Designing a minibinder for a MobA-like NTP transferase domain

A phenylalanine in a loop of the target meets both a helix and a strand of the starting binder. The target is a MobA-like NTP transferase domain-containing protein from a marine sediment metagenome, and the binder is 65 residues long.

Target: MAFILDDYDIILNQNVHSPILGLYSTFKELKKLSYQKVFVFSCDNPLFSYEVIDYMIKECGQYDCYMPKWNNGFREPLFAIYPVEKAYKTSLRNLKQKQYKLTKIIGEDWTVKYVSIEQNIKNFDPNLLSFKNINKPGDIKTLEFVSDKNL

Starting binder: DEEFEELVELLKERAEELAEYLRSRRPDPDERPPRAFMPEVEVEDEDGVVRSAFLAIVLPKNGSQ

This is the structural model for those sequences.
Amino acid sequence: MAFILDDYDIILNQNVHSPILGLYSTFKELKKLSYQKVFVFSCDNPLFSYEVIDYMIKECGQYDCYMPKWNNGFREPLFAIYPVEKAYKTSLRNLKQKQYKLTKIIGEDWTVKYVSIEQNIKNFDPNLLSFKNINKPGDIKTLEFVSDKNL
Amino acid sequence: DEEFEELVELLKERAEELAEYLRSRRPDPDERPPRAFMPEVEVEDEDGVVRSAFLAIVLPKNGSQ
Repeated sequence: MAFILDDYDIILNQNVHSPILGLYSTFKELKKLSYQKVFVFSCDNPLFSYEVIDYMIKECGQYDCYMPKWNNGFREPLFAIYPVEKAYKTSLRNLKQKQYKLTKIIGEDWTVKYVSIEQNIKNFDPNLLSFKNINKPGDIKTLEFVSDKNL
Repeated sequence: DEEFEELVELLKERAEELAEYLRSRRPDPDERPPRAFMPEVEVEDEDGVVRSAFLAIVLPKNGSQ
């Protein structure tokens, strides 16, 4: 099994460019390997639900992009399915134009399906841990302890 | 830095479990499992090494169910 780390390189300090650079480097590598679609998620979400991922893979169908969406309209571009070649092209274009907003990777000619987090994903992940940001292993152990004891 | 490496190792372990889970949910158990990609890249800035990691699950061709 292989993991994709962010190609931070010289662009950058982390807090300016790293999410789009990470996505770009992922799409670049997978395009070289001729993969067509990819489900990406950040290491910041280590408590992802296997059932949610399986559900999203099955529901994506023939859509180019499949992305969770909150009731308030916010989207989850770092827990989503992307079309490798199309996303490589748009992420590269956006990097060249210094457009770092992740949802701007979605091309206007893409077929995009949104899935409701509150109405659909929560059925598989009632505590929505798939979207909980964790930056330290201690935070994971705390959440595992609480989840195990209170369910 | 040690905390980051611990997190990466935990993510690798969870990624293995995810791959096994997804494979068990496929209609043809002889199919190759979905593959996860996480290349490690170390970069330095003026303040030290800065890293982020993404887990990528490549979808099999025509694996709609």

That phenylalanine is Phe48. Nearby, the binder's second strand pairs with the target strand carrying Phe41. All structures and outcomes here come from computer prediction, not measurement. Each design is compared with the working design, the best so far. Mutations are always in the binder, and three-letter names denote target residues unless marked as the binder's.

Q: What comes of mutating glutamate 6 to glutamine and alanine 56 to threonine?

A: Predicted binding is about the same. In the helix, glutamine rests on Pro137 as glutamate did. On the second strand, threonine settles against Thr26, Val38 and Val40, which alanine only grazed, and the binder shifts. Neither mutation is kept.

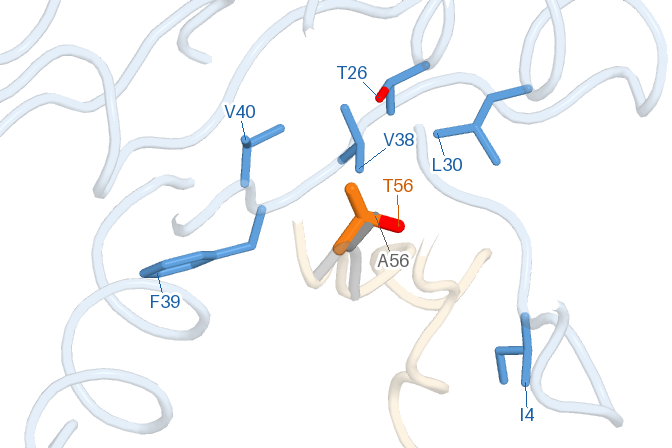
Alanine 56 to threonine near target Thr26, Val38 and Val40, with the old side chain gray, the new one orange and target residues blue. In every panel, a dashed line is a polar contact in that particular model; some don't hold up in repeat predictions, and the text doesn't count them.

Q: What about methionine 38 to leucine with leucine 55 to phenylalanine?

A: Computed binding holds level, and the working design stays. Position 38 hardly reaches the target either way. Position 55 loses its packing on Phe41 and Phe48 and its backbone hydrogen bond to Phe41. The contacts don't explain why this costs nothing overall.

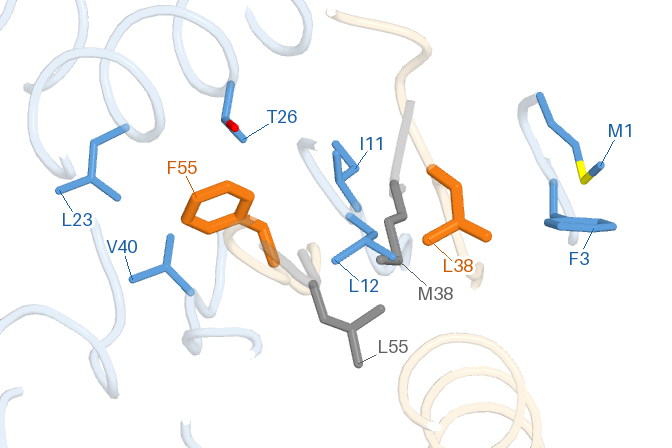
Leucine 55 to phenylalanine and methionine 38 to leucine, with target Met1, Phe3 and Val40.

Q: How do leucine 11 to phenylalanine and valine 58 to threonine fare?

A: The modelled interface improves, and both are carried forward. Leucine 11, in the helix, touched Cys43 and Pro46, and the larger ring also reaches Phe41, Ser42 and Phe48. Threonine 58 keeps valine's contacts with Leu30 and Tyr35, so fuller filling of the hydrophobic patch at position 11 is the likelier cause.

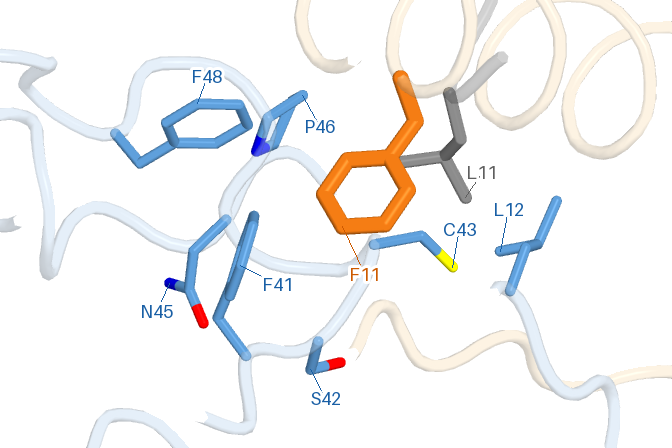
Leucine 11 to phenylalanine among target Phe41, Cys43, Pro46 and Phe48.

Q: What if phenylalanine 11 to tyrosine is paired with arginine 14 to tyrosine?

A: Predicted binding is weaker. Tyrosine 11 hydrogen bonds to the Cys43 backbone but leaves Phe41 and Phe48. Tyrosine 14 lacks arginine's hydrogen bonds to the backbone of Pro46 and Phe48, and the binder shifts. Either loss could be responsible.

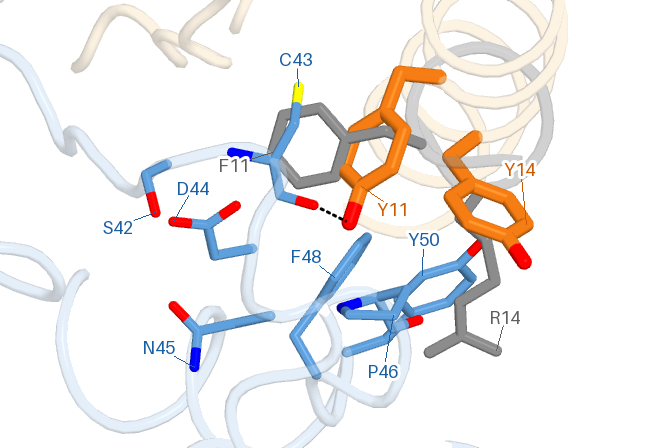
Phenylalanine 11 to tyrosine and arginine 14 to tyrosine beside target Cys43, Pro46 and Phe48.

Q: What follows from alanine 36 to arginine and serine 64 to leucine?

A: By the model, the design is about as likely to bind. The binder moves, but neither position holds a lasting contact with the target before or after. Both mutations are dropped.

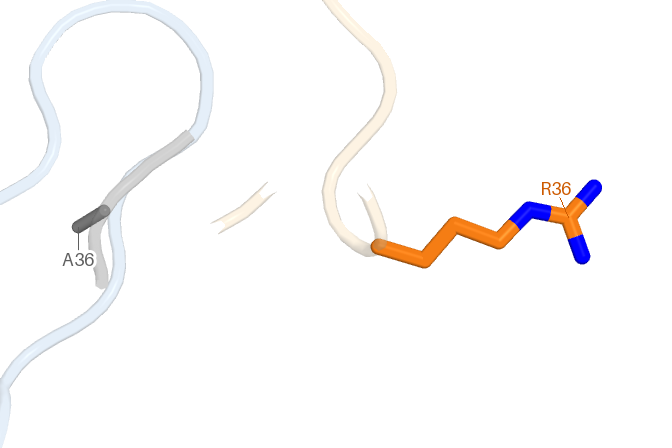
Alanine 36 to arginine, with the old binder overlaid on the new pose and no target residue near enough to draw.

Q: On the first strand, what do proline 39 to threonine and valine 43 to tyrosine do?

A: Computed binding goes up, and this becomes the working design. Valine touched Val16, whereas tyrosine lies along His17, Ser18 and Pro19. The binder shifts, and its Glu44 gains a backbone hydrogen bond to His17. Threonine only brushes Ser25 and Thr26, but replacing proline restores a backbone NH, which may suit a strand. Either mutation could contribute.

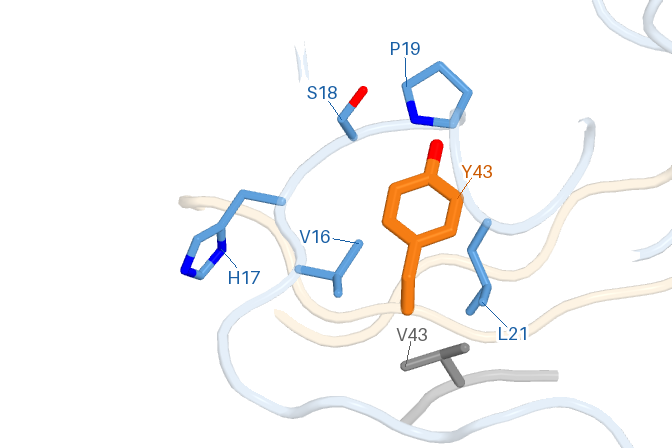
Valine 43 to tyrosine by target His17, Ser18 and Pro19, with the old binder overlaid on the new pose.

Q: How about arginine 26 to tyrosine and threonine 39 to serine?

A: The modelled interface is essentially unchanged, and neither is adopted. Tyrosine, in a loop, trades arginine's salt bridge with Asp54 for a hydrogen bond and adds packing on Lys58. Serine 39 meets Ile4. That salt bridge appears replaceable.

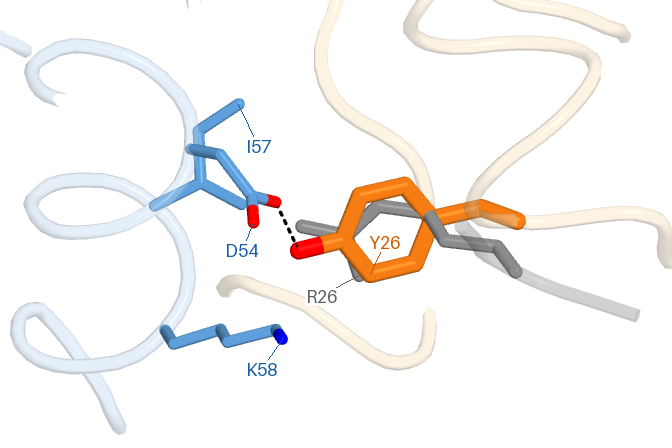
Arginine 26 to tyrosine beside target Asp54, Ile57 and Lys58.

Q: What happens with glutamate 3 to phenylalanine and proline 34 to valine?

A: Predicted binding is much weaker. Position 3 loses its light touch on Lys136 and Pro137. The binder takes a different pose, with valine 34 against Phe39, Ile57 and Ile81, far from anything proline contacted. Valine may offer a competing hydrophobic surface or loosen its loop.

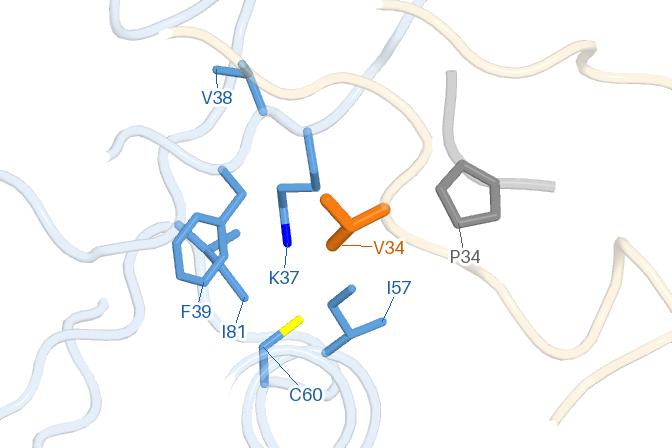
Proline 34 to valine near target Phe39, Ile57 and Ile81, with the old binder overlaid on the new pose.

Q: In the helix, what is the effect of leucine 18 to glutamate and leucine 22 to methionine?

A: Computed binding goes down. Glutamate gives up leucine's packing on Phe41 and Phe48 and brings a negative charge close to Asp54, probably a poor exchange in a hydrophobic spot. Methionine keeps Ile57 but loses Asp54, and the salt bridge from the binder's Arg26 also goes.

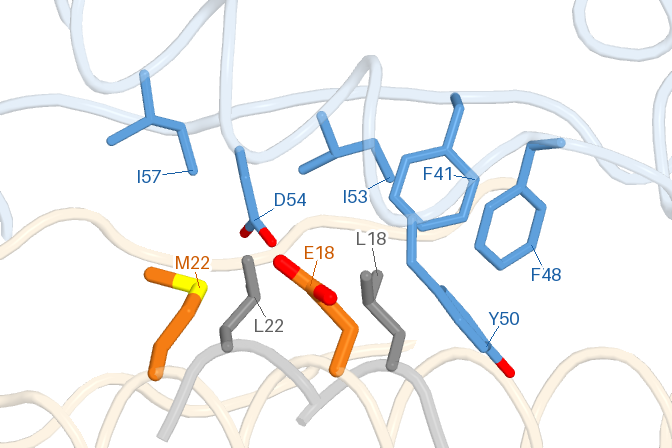
Leucine 18 to glutamate and leucine 22 to methionine, with target Phe41, Phe48, Asp54 and Ile57.

Q: What of threonine 39 to tyrosine, glutamate 42 to lysine and alanine 56 to isoleucine?

A: The modelled interface deteriorates sharply. Tyrosine and isoleucine both press on Thr26, while lysine only skims His17. The binder's Glu44 loses its bond to His17, and its Leu59 leaves Phe39. Crowding around Thr26 is plausible, though unproven.

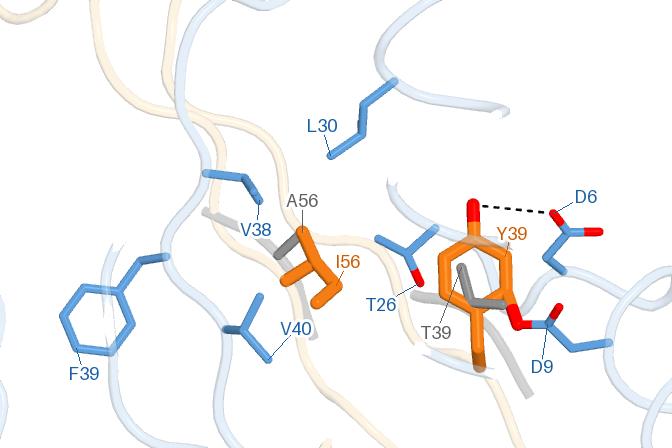
Threonine 39 to tyrosine and alanine 56 to isoleucine around target Thr26, Val38 and Val40.

Q: Where do phenylalanine 37 to tyrosine, aspartate 45 to asparagine and phenylalanine 54 to valine lead?

A: This design is less likely to bind, by the model. Tyrosine 37 keeps Leu30, Leu33 and Tyr35, and position 45 still just grazes His17. Valine 54 retains Gly22 but loses the ring's reach to Pro19, Ser42 and Leu78, making an underfilled pocket the main suspect.

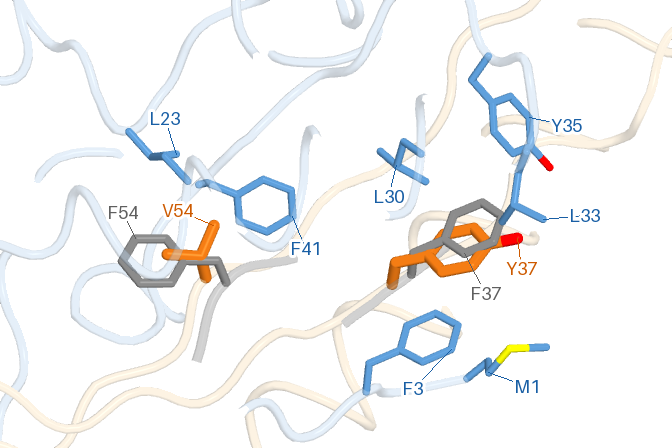
Phenylalanine 37 to tyrosine and phenylalanine 54 to valine, with target Leu23, Leu30, Leu33 and Tyr35.

Q: What results from glutamate 6 to proline and arginine 25 to proline?

A: Computed binding falls a long way. Position 6 nearly lets go of Pro137, and the salt bridges to Asp54 from positions 25 and 26 vanish. Proline cannot donate a backbone hydrogen bond, so these mutations probably distort the helix too.

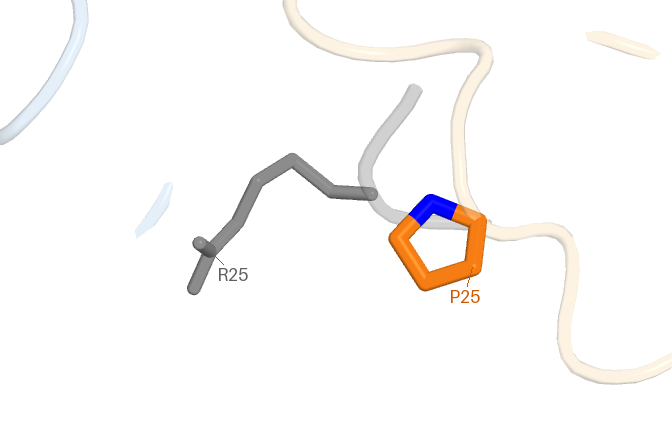
Arginine 25 to proline, with the old binder overlaid on the new pose and no target residue within drawing range.

Q: How does the design respond to phenylalanine 11 to leucine, glutamate 42 to valine and isoleucine 57 to leucine?

A: Predicted binding weakens. Leucine 11 loses Ser42 and Pro46, consistent with a ring fitting better there. Leucine 57 keeps its backbone bond to Phe39 but no longer leans on Phe41, so it may share the blame. Valine 42 picks up Tyr8.

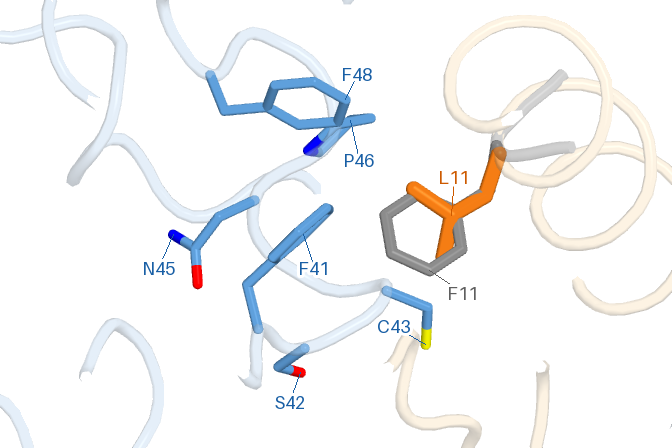
Phenylalanine 11 to leucine among target Phe41, Ser42, Pro46 and Phe48.

Q: And glutamate 3 to tyrosine with glutamate 40 to asparagine?

A: The modelled interface deteriorates. Tyrosine reaches Ile140, and asparagine removes a like-charge approach to Asp6, both seemingly helpful. However, the binder's Val41 leaves Gly22 and its Tyr43 leaves Pro19, so a looser first strand may outweigh them.

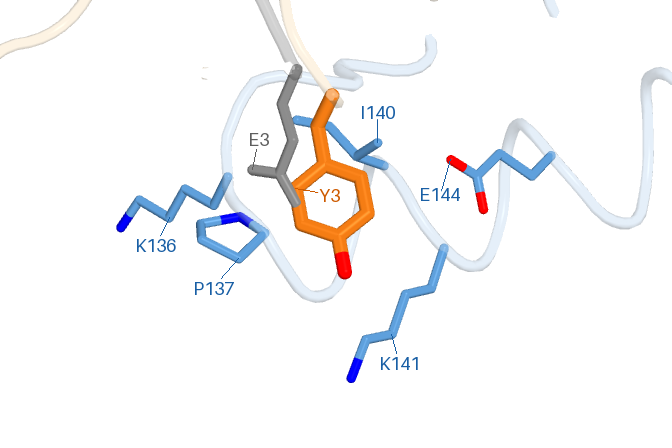
Glutamate 3 to tyrosine near target Lys136, Pro137 and Ile140.

Q: What do phenylalanine 11 to tyrosine and leucine 18 to tyrosine bring?

A: By the model, binding becomes far less likely. Both tyrosines hydrogen bond to target backbone, but both lose Phe41, and position 18 loses Phe48 too. The binder's Arg14, Glu17 and Tyr21 stop packing on Tyr50. The new polar bonds apparently cannot replace close hydrophobic fit.

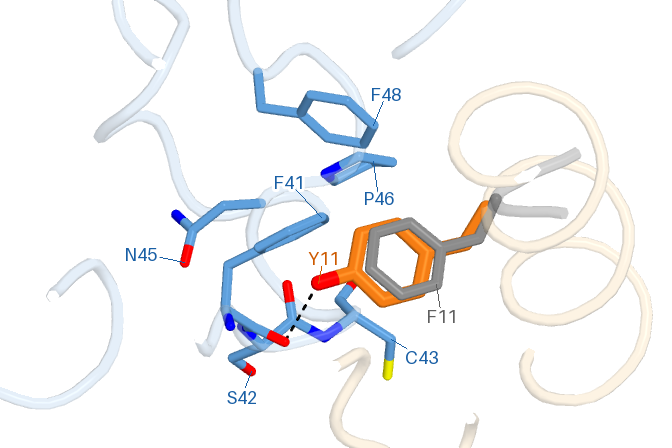
Phenylalanine 11 to tyrosine beside target Phe41, Ser42 and Cys43.

Q: What is the outcome of leucine 10 to phenylalanine, alanine 15 to glycine and arginine 25 to lysine?

A: Predicted binding is stronger, and all three are kept. Leucine 10 only grazed Ile140, whereas phenylalanine packs against it, Pro46 and Leu47. Glycine 15 stays just in touch with Phe48, which the binder's Leu55 now contacts. Lysine rests on Asp54 without arginine's salt bridge or its closeness to positive Lys58. The added hydrophobic packing is a likely contributor, though no mutation is tested alone.

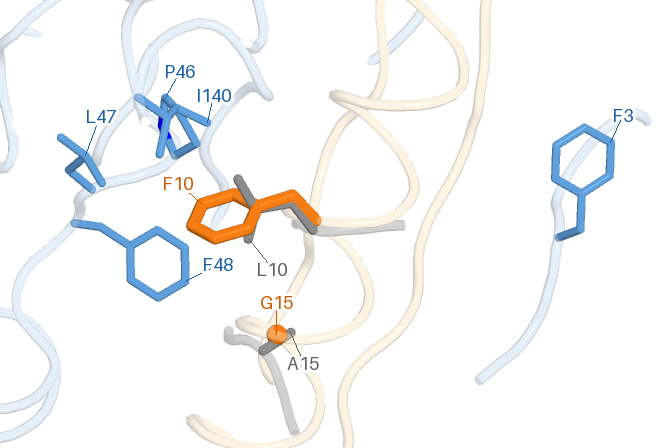
Leucine 10 to phenylalanine and alanine 15 to glycine, with target Pro46, Leu47, Phe48 and Ile140.

Q: What happens with glutamate 16 to arginine, tyrosine 21 to phenylalanine and alanine 56 to proline?

A: Computed binding drops steeply. Arginine reaches Leu5, and phenylalanine keeps Tyr50 and Asp54. Proline meets Leu30 but probably disturbs the second strand: the binder shifts, its Phe54 leaves Pro19 and Ser42, and its Leu55 leaves Phe48.

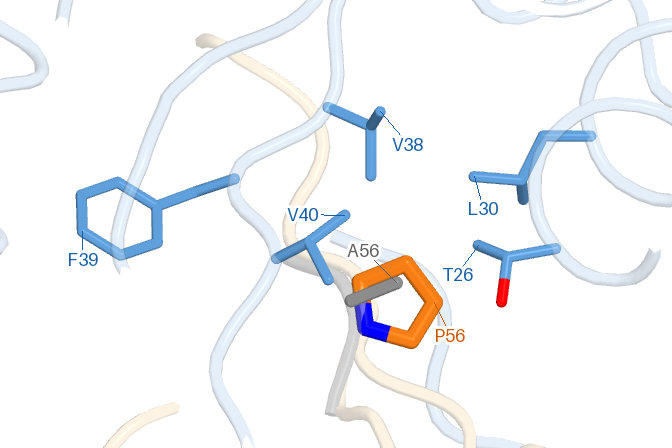
Alanine 56 to proline near target Thr26, Leu30 and Val38.

The best design overall has phenylalanines at 10 and 11, glycine 15, lysine 25, threonine 39, tyrosine 43 and threonine 58. Its interface is modelled with confidence, and its predicted binding is much stronger than the starting binder's.

Final binder: DEEFEELVEFFKERGEELAEYLRSKRPDPDERPPRAFMTEVEYEDEDGVVRSAFLAITLPKNGSQ

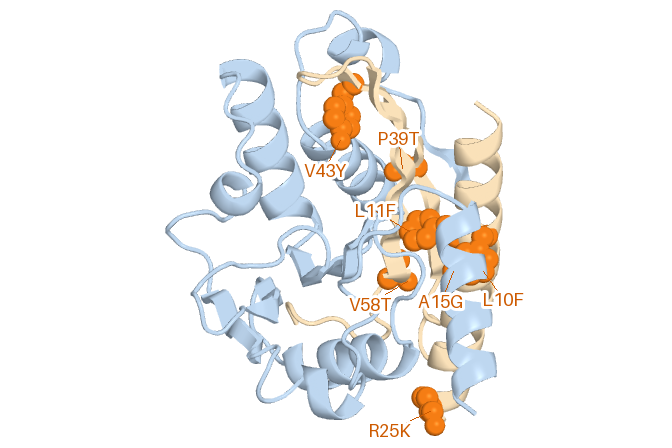
The final complex, with the target pale blue, the binder pale orange and the side chains changed from the start as orange spheres.

Q: What does this target want from a binder?

A: The predictions favor hydrophobic helix side chains over the target's Phe41, Pro46 and Phe48: phenylalanines at binder positions 10 and 11 and leucine at 18, with arginine 14 bonding to the loop backbone. They favor rings at 43 and 54 near Pro19, phenylalanine 37 against Leu30 and Tyr35, and backbone pairing from 53, 55, 57 and 59, with a small residue at 56. Positions 25 and 26, by Asp54, accept more than one long polar side chain. With the caution that mutations came in groups, the predictions disfavor tyrosine at 11, glutamate or tyrosine at 18, rings at 3, shrinking 54, replacing proline 34 with valine, and new prolines in the helix or second strand.